Biochemist: The target is the Escherichia coli lipoprotein NlpE: CNNRAEVDTLSPAQAAELKPMPQSWRGVLPCADCEGIETSLFLEKDGTWVMNERYLGAREEPSSFASYGTWARTADKLVLTDSKGEKSYYRAKGDALEMLDREGNPIESQFNYTLEAAQSSLPMTPMTLRGMYFYMADAATFTDCATGKRFMVANNAELERSYLAARGHSEKPVLLSVEGHFTLEGNPDTGAPTKVLAPDTAGKFYPNQDCSSLGQ

The starting design is a 71-residue minibinder: GMSRREELLRELRRRLQEVKRREKEPTRRHYRLAFQDLFWKYPMTKEELAFLRKEFHKLADKFLREYRARQ

A model of the two together, with the target as the first chain:
């Protein structure tokens, strides 16, 4: 269970000395088969990240892909774990992030692997998410299988009806596979921005199953 | 001996063959990511990358056509 990323994560005291969250970066990373990978990365205080990658000059559609997961910091490195459990590594260079290889070492290259700090919007590129969906009292939540994080779900009458049909007589959450993206909505009580899951498709419910049934 | 260009191409072919074997419904993205990983792992000059990029497109196109023909 000992690996560099897990062993190197910061204590709460060390984490408190890092820059405020949320934070974002943008850049064009080198692309093996195309002109470049226009990359944006967003970190949130809830321990999640979202990344968008647009392959410039790509021959096929779609040319944009989003991904998400959980993050951890060390004193000089950022470790991203995606929804499939794969890790990627970056190191801080002032306000910028430099991409590292799959072992956390600098990439030996004449190409530039730096993302610069930037203000940016959350991407609308759809992602596949699987999690436990629950709707009650005009509020829907989604507990993500990959990250364990619970998100509010933007209003969606079709999903609510499908959930009610799938749950039958139970009042339990039901496993949902859905395409969606994250967006910010004002909290109706405070007006403060809240990150919510916005469905892009009707999705599919799997009654009597949970996150362990589908694997990750 | 074998040139560095030929060594990189051999490794590229090996990685793309593995994708073809592993993926039941391969897409260009699956092949792209394998090439991208090779590019991140092994230092390349611009000339070496240009050569491999051409070879990548030839091979990926071939594998995708073979897959579509079997559907």
């Amino acid at each position: 269970c000992n690996n560099r990323a897990e062993v190197d994560t910061l204590s709460p005291a060390q984490a408190a000395e890092l820059k405020p969250m949320p934070q974002s970066w943008r850049g064009v990373l080198p692309c093996a088969d195309c002109e470049g990978i226009e990359t944006s990365l967003f970190l949130e205080k809830d321990g999640t990240w979202v990344m968008n990658e647009r392959y410039l000059g790509a021959r096929e559609e779609p040319s944009s892909f989003a991904s998400y997961g959980t993050w951890a910091r060390t004193a000089d490195k950022l470790v991203l774990t995606d929804s499939k459990g794969e890790k990627s590594y970056y190191r801080a260079k002032g306000d910028a992030l430099e991409m590292l290889d799959r072992e956390g070492n600098p990439i030996e290259s004449q190409f530039n692997y730096t993302l610069e700090a930037a203000q940016s919007s959350l991407p609308m590129t759809p992602m596949t998410l699987r999690g436990m969906y629950f709707y009650m009292a005009d509020a829907a939540t989604f507990t993500d299988c990959a990250t364990g994080k619970r998100f509010m779900v933007a209003n969606n009458a079709e999903l609510e009806r499908s959930y009610l049909a799938a749950r039958g007589h139970s009042e339990k959450p039901v496993l949902l596979s859905v395409e969606g993206h994250f967006t910010l909505e004002g909290n109706p009580d405070t007006g403060a921005p809240t990150k919510v899951l916005a469905p892009d498709t009707a999705g599919k419910f799997y009654p009597n199953q949970d996150c362990s049934s589908l694997g990750q | 001996g074998m040139s560095r260009r030929e060594e990189l191409l051999r490794e590229l072919r090996r990685r793309l063959q593995e994708v073809k074997r592993r993926e039941k419904e391969p897409t260009r993205r699956h092949y792209r990511l394998a090439f991208q990983d090779l590019f991140w792992k092994y230092p390349m000059t611009k000339e070496e990358l240009a050569f491999l990029r051409k070879e990548f497109h030839k091979l990926a196109d071939k594998f995708l056509r073979e897959y579509r023909a079997r559907q």

How does it sit?

Structural biologist: Every structure and outcome discussed here is computed rather than measured. The binder's second and third helices meet a target loop running from Pro30 to Cys34, whose backbone hydrogen-bonds with binder Gln36 and Arg53. Binder Trp40 rests against target Met99, Ile107 and Tyr113, while binder Phe39, Lys46 and Leu49 gather around target Phe111.

Biochemist: The first trial changes glutamine 36 to asparagine and phenylalanine 39 to leucine, in helix 2. What happens?

Structural biologist: It ranks higher and becomes the template for further substitutions. The shorter Asn36 keeps the hydrogen bond to target Ala32 and trades the one to Pro30 for one to Tyr55. Leu39 preserves the ring's packing, and its backbone bonds to target Tyr113. Binder Trp40 also gains a bond to target Pro30 and packing against Ile37. Neither substitution can be credited alone.

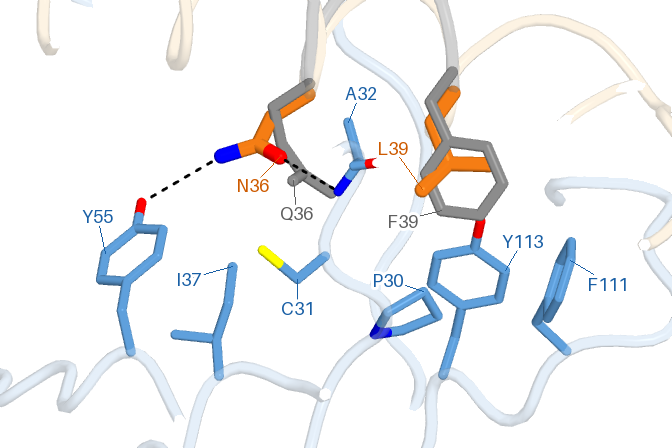
Glutamine 36 to asparagine and phenylalanine 39 to leucine, with old side chains gray, new ones orange, and target residues including Ala32 and Tyr55 blue. These views use one predicted model apiece and draw its polar contacts as dashes; the text goes by what most predictions agree on, which may be fewer bonds.

Biochemist: What about leucine 33 to phenylalanine in helix 2, with leucine 49 to tyrosine in helix 3?

Structural biologist: That ranks far lower. In the template, Leu33 only grazes target Tyr55, while Leu49 lies against target Ala32 and Phe111. The variant cannot be placed reliably, so crowding by the larger rings is only a guess.

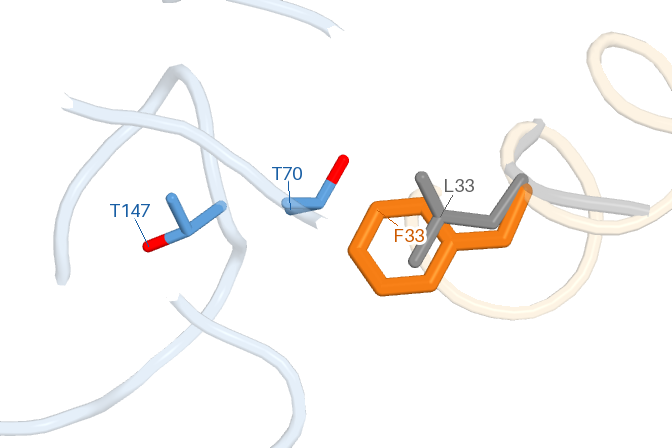
Leucine 33 to phenylalanine, with the old binder overlaid on the new pose, near target Thr70 and Thr147.

Biochemist: And arginine 32 to methionine, aspartate 37 to glutamine and threonine 45 to isoleucine?

Structural biologist: Together they are expected to reduce affinity. Helix 2 gives up two salt bridges: Met32 merely packs against target Asp33, and Gln37 holds target Arg102 through a hydrogen bond and packing. Loop position 45 hardly reaches target Gln110 either way. Poorer polar pairing may be the cost.

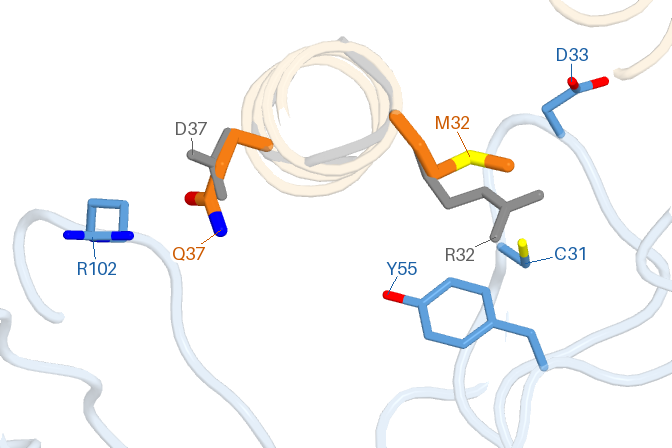
Arginine 32 to methionine and aspartate 37 to glutamine, with target Asp33, Tyr55 and Arg102.

Biochemist: How does lysine 46 to leucine, in helix 3, fare alone?

Structural biologist: It ranks lower. Both side chains touch target Phe111, so that contact doesn't explain it. The effect may be indirect, as binder Asn36, Leu39 and Trp40 lose contact with target Tyr55, Cys31 and Ile37, respectively.

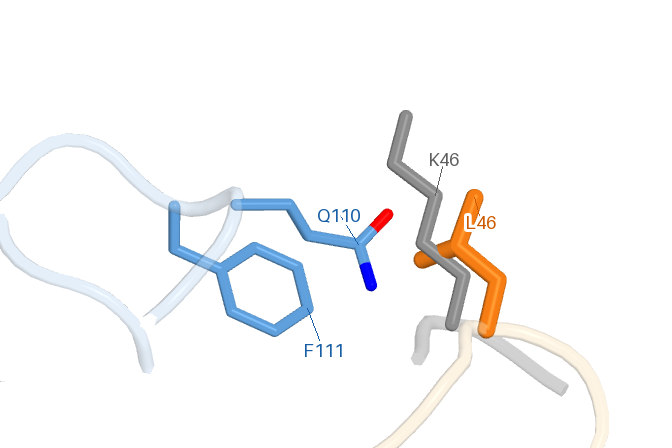
Lysine 46 to leucine, beside target Gln110 and Phe111.

Biochemist: Asparagine 36 to tyrosine with tryptophan 40 to phenylalanine, both in helix 2?

Structural biologist: The pair is expected to reduce affinity sharply. Tyr36 leans on target Ile37 but lacks asparagine's bonds to Ala32 and Tyr55. Phe40 still meets target Met99 and Tyr113, yet has no ring NH to donate to Pro30. The new packing seemingly fails to compensate.

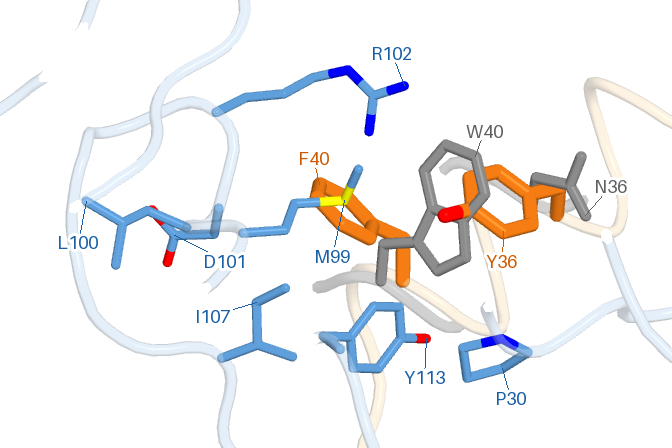
Asparagine 36 to tyrosine and tryptophan 40 to phenylalanine, with target Pro30, Met99 and Tyr113.

Biochemist: What comes of proline 43 to arginine, lysine 46 to tyrosine and leucine 49 to serine?

Structural biologist: This trial ranks far lower. Arg43, in the binder's loop, settles against target Glu108, and Tyr46 retains target Phe111. Ser49 bonds to the backbone of target Ala32, but both it and binder Leu39 lose Phe111. Uncovering that ring could matter, as could removing a stiff proline.

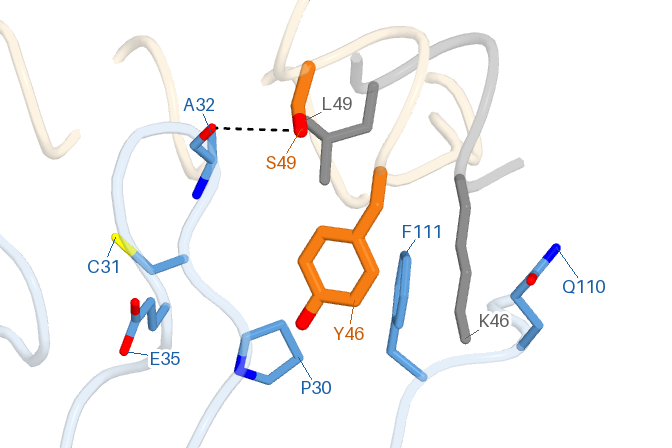
Lysine 46 to tyrosine and leucine 49 to serine, near target Ala32 and Phe111.

Biochemist: Suppose asparagine 36 to methionine accompanies lysine 46 to leucine?

Structural biologist: The ranking is about level, so the template stays. Met36 replaces hydrogen bonds with packing against target Cys31, Ala32 and Ile37, while Leu46 remains on target Phe111. Since Leu46 alone ranks lower, flexible methionine appears to compensate, suggesting that position 36 need not be polar.

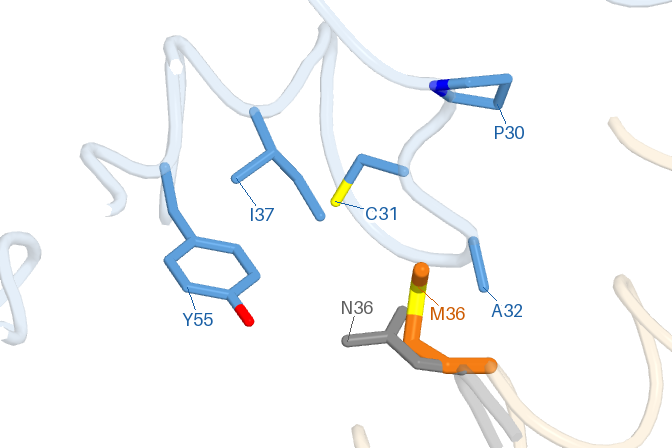
Asparagine 36 to methionine, among target Cys31, Ala32, Ile37 and Tyr55.

Biochemist: And arginine 29 to phenylalanine, tryptophan 40 to tyrosine and lysine 46 to serine?

Structural biologist: They rank much lower. Phe29, in helix 2, keeps target Phe65 and adds Tyr55. However, Tyr40 loses target Pro30 and Ile37, and Ser46 leaves target Phe111 for a hydrogen bond to Gln110. Their separate effects are unresolved.

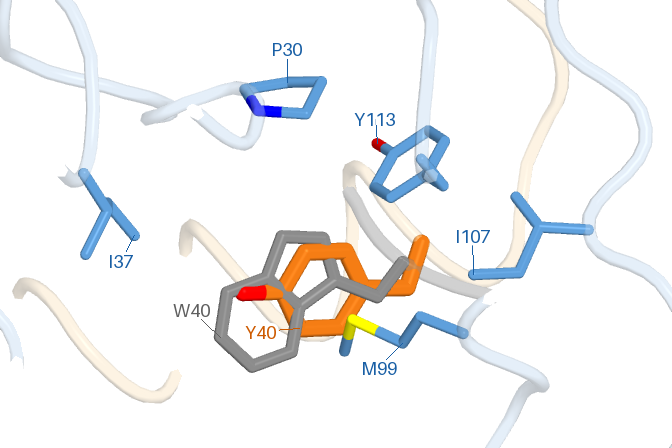
Tryptophan 40 to tyrosine, with target Pro30, Ile37, Met99 and Tyr113.

Biochemist: What does tryptophan 40 to phenylalanine do by itself?

Structural biologist: It is expected to reduce affinity. The smaller ring contacts target Met99, Asp101, Ile107 and Tyr113, but gives up Ile37 and the Pro30 backbone bond. This isolates position 40 and suggests that tryptophan's combination of breadth and a hydrogen-bond donor suits the site.

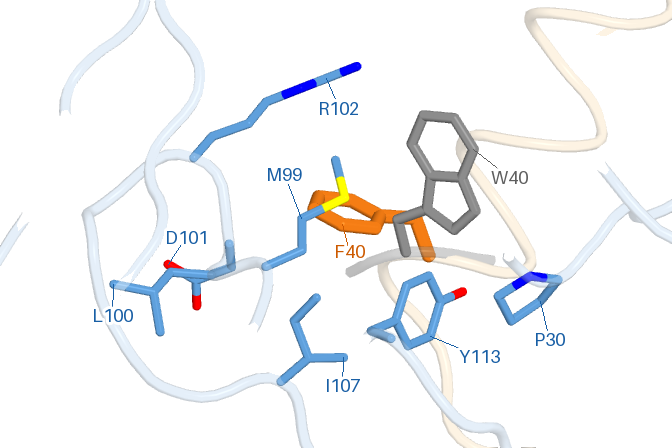
Tryptophan 40 to phenylalanine, with target Pro30, Met99, Asp101 and Ile107.

Biochemist: How about arginine 29 to methionine and phenylalanine 35 to valine, in helix 2?

Structural biologist: That variant ranks far lower. Met29 keeps target Phe65 and adds Tyr55, while Val35 retains target Ala32 but loses Asp33. Binder Asn36 and Trp40 also drop their bonds to target Tyr55 and Pro30, so the helix may sit differently.

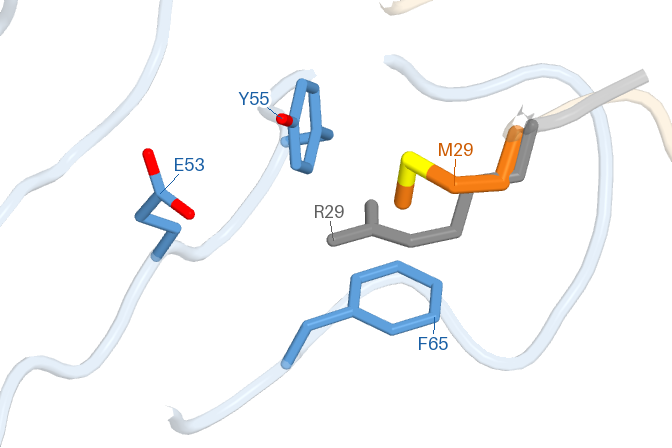
Arginine 29 to methionine, near target Glu53, Tyr55 and Phe65.

Biochemist: Histidine 57 to tyrosine, in helix 3?

Structural biologist: It ranks lower than the template. Histidine hydrogen-bonds to target Arg59, whereas tyrosine still packs there but bonds to the backbone of target Asp33. Binder Asp37 and Lys41 lose salt bridges to target Arg102 and Glu103, though others form elsewhere, leaving no clear cause.

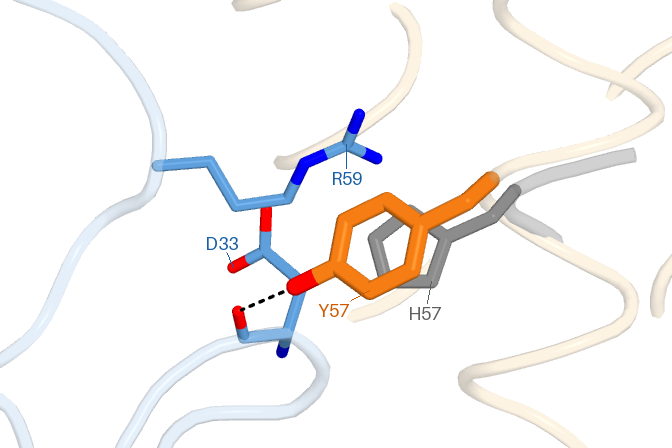
Histidine 57 to tyrosine, beside target Asp33 and Arg59.

Biochemist: What follows from arginine 32 to glutamine?

Structural biologist: It is expected to enhance affinity, and it joins the template. A neutral hydrogen bond replaces the salt bridge to target Asp33, and binder Arg29 now bonds to and packs against target Tyr55. Perhaps the shorter side chain makes room for Arg29 while remaining a polar partner for Asp33, a role that methionine fills poorly.

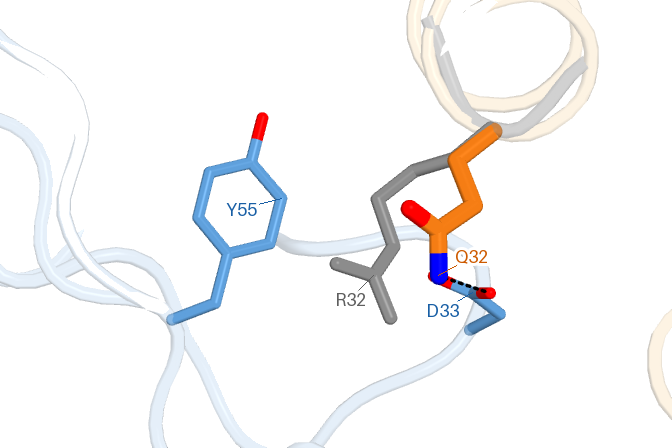
Arginine 32 to glutamine, with target Asp33 and Tyr55.

Biochemist: And lysine 54 to glutamate, in helix 3?

Structural biologist: The ranking is essentially unchanged, and the substitution is not kept. Neither side chain has a lasting contact with the target, which may explain why the charge reversal is tolerated despite some shifts around target Asp33.

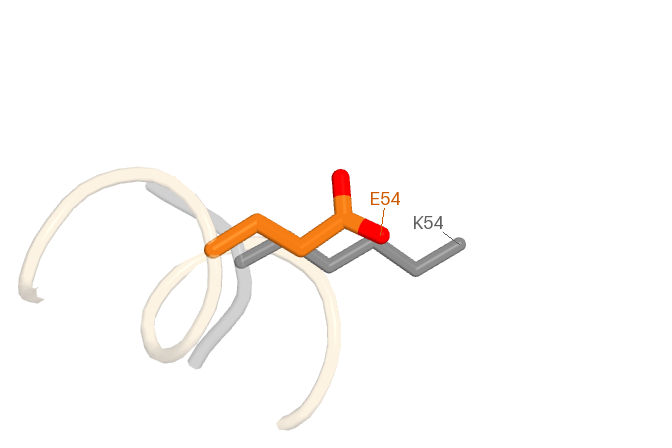
Lysine 54 to glutamate, with no target residue close enough to draw.

Biochemist: What about arginine 28 to tyrosine, lysine 46 to proline and leucine 59 to isoleucine?

Structural biologist: This ranks slightly higher, and all three carry forward. In helix 2, Tyr28 exchanges a salt bridge with target Glu60 for packing against Arg59 and Glu60 and a hydrogen bond to Asp33. Pro46 keeps target Phe111 and sits near the start of helix 3, where proline is often tolerated. Binder position 59 makes no steady contact before or after. Tyr28 plausibly contributes, but no trial isolates it.

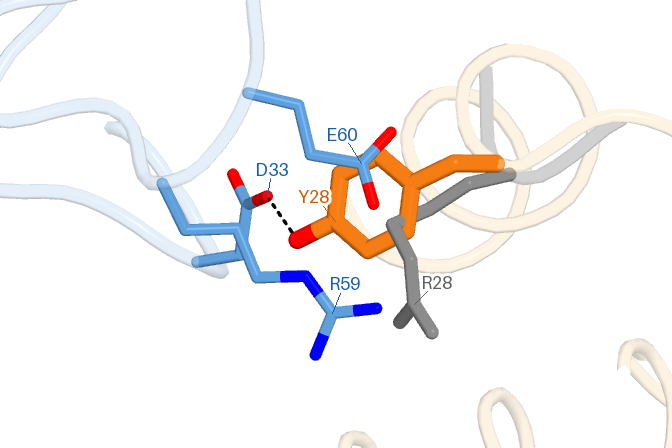
Arginine 28 to tyrosine, with target Asp33, Arg59 and Glu60.

Biochemist: Arginine 29 to valine, phenylalanine 35 to tryptophan and asparagine 36 to isoleucine?

Structural biologist: The combination ranks far lower. In the template, Arg29 and Asn36 bond to target Tyr55, and Phe35 covers target Ala32 and Asp33. The variant's placement is too uncertain to assign contacts. Lost hydrogen-bonding groups, a bulkier ring or two beta-branched residues in one helix could each contribute.

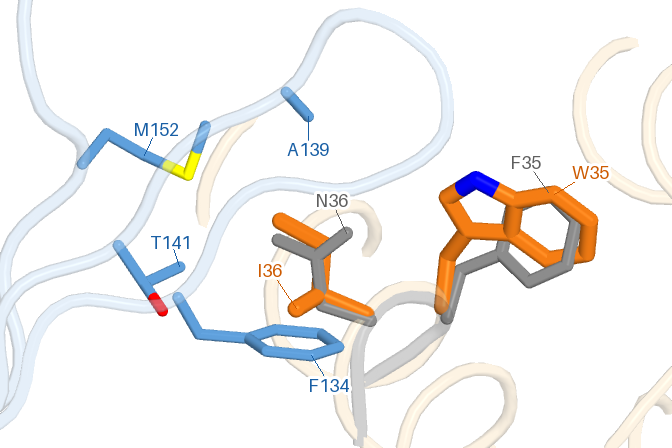
Phenylalanine 35 to tryptophan and asparagine 36 to isoleucine, with the old binder overlaid on the new pose, near target Phe134 and Met152.

Biochemist: And tyrosine 28 to glutamine with tryptophan 40 to isoleucine?

Structural biologist: Reduced affinity is expected. Gln28 retains only target Glu60, while Ile40 touches target Asp101, Ile107 and Tyr113 but loses Pro30, Ile37 and Met99. Each position gives up a ring and a hydrogen bond, so either may be responsible.

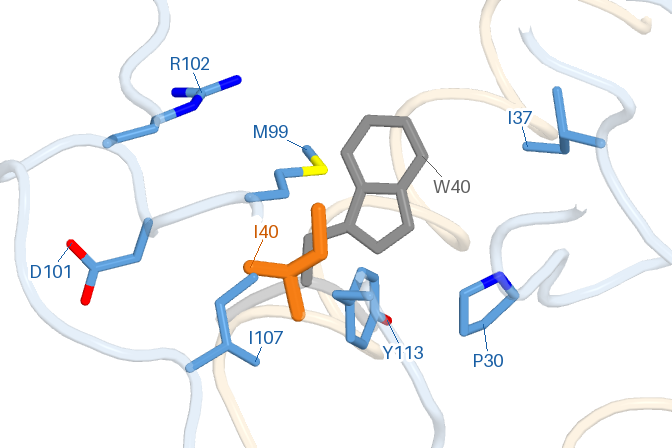
Tryptophan 40 to isoleucine, with target Pro30, Met99, Ile107 and Tyr113.

Biochemist: Which design ranks highest overall?

Structural biologist: The template carrying Tyr28, Gln32, Asn36, Leu39, Pro46 and Ile59. It ranks far higher than the start, with a confidently predicted interface. Its sequence is: GMSRREELLRELRRRLQEVKRREKEPTYRHYQLAFNDLLWKYPMTPEELAFLRKEFHKIADKFLREYRARQ

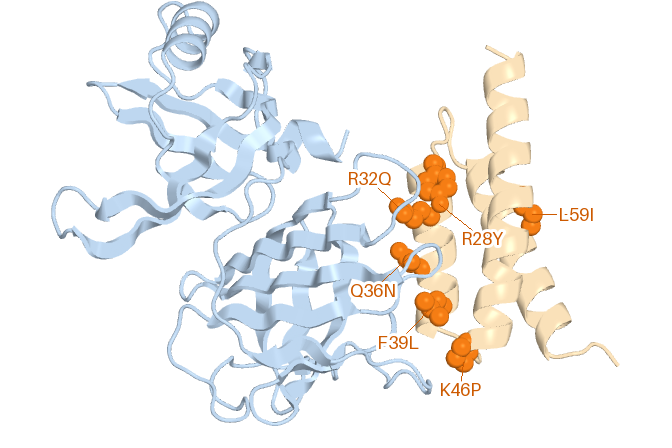
The whole final complex, with the target pale blue, the binder pale orange and side chains that differ from the start as orange spheres.

Biochemist: So what does this target want from a binder?

Structural biologist: The predictions favor hydrogen bonds to the target's Pro30 to Cys34 backbone, supplied by binder Asn36, Trp40 and Arg53, with nonpolar packing around them. Tryptophan is preferred at position 40, where every variant lacking it ranks lower, while position 36 also appears to accept methionine. Binder Phe35 covers target Ala32 and Asp33, and binder Leu39, Pro46 and Leu49 offer compact nonpolar surfaces to target Phe111. Beside target Asp33, neutral donors do well: glutamine at binder position 32 and, less certainly, tyrosine at 28. Binder Arg29, Asp37 and His57 provide polar partners for target Tyr55, Arg102 and Arg59.

The predictions disfavor phenylalanine at 40, tyrosine at 57 and leucine alone at 46. Replacing binder Arg29, Phe35 or Leu49 also looks risky, although that evidence comes only from combined substitutions.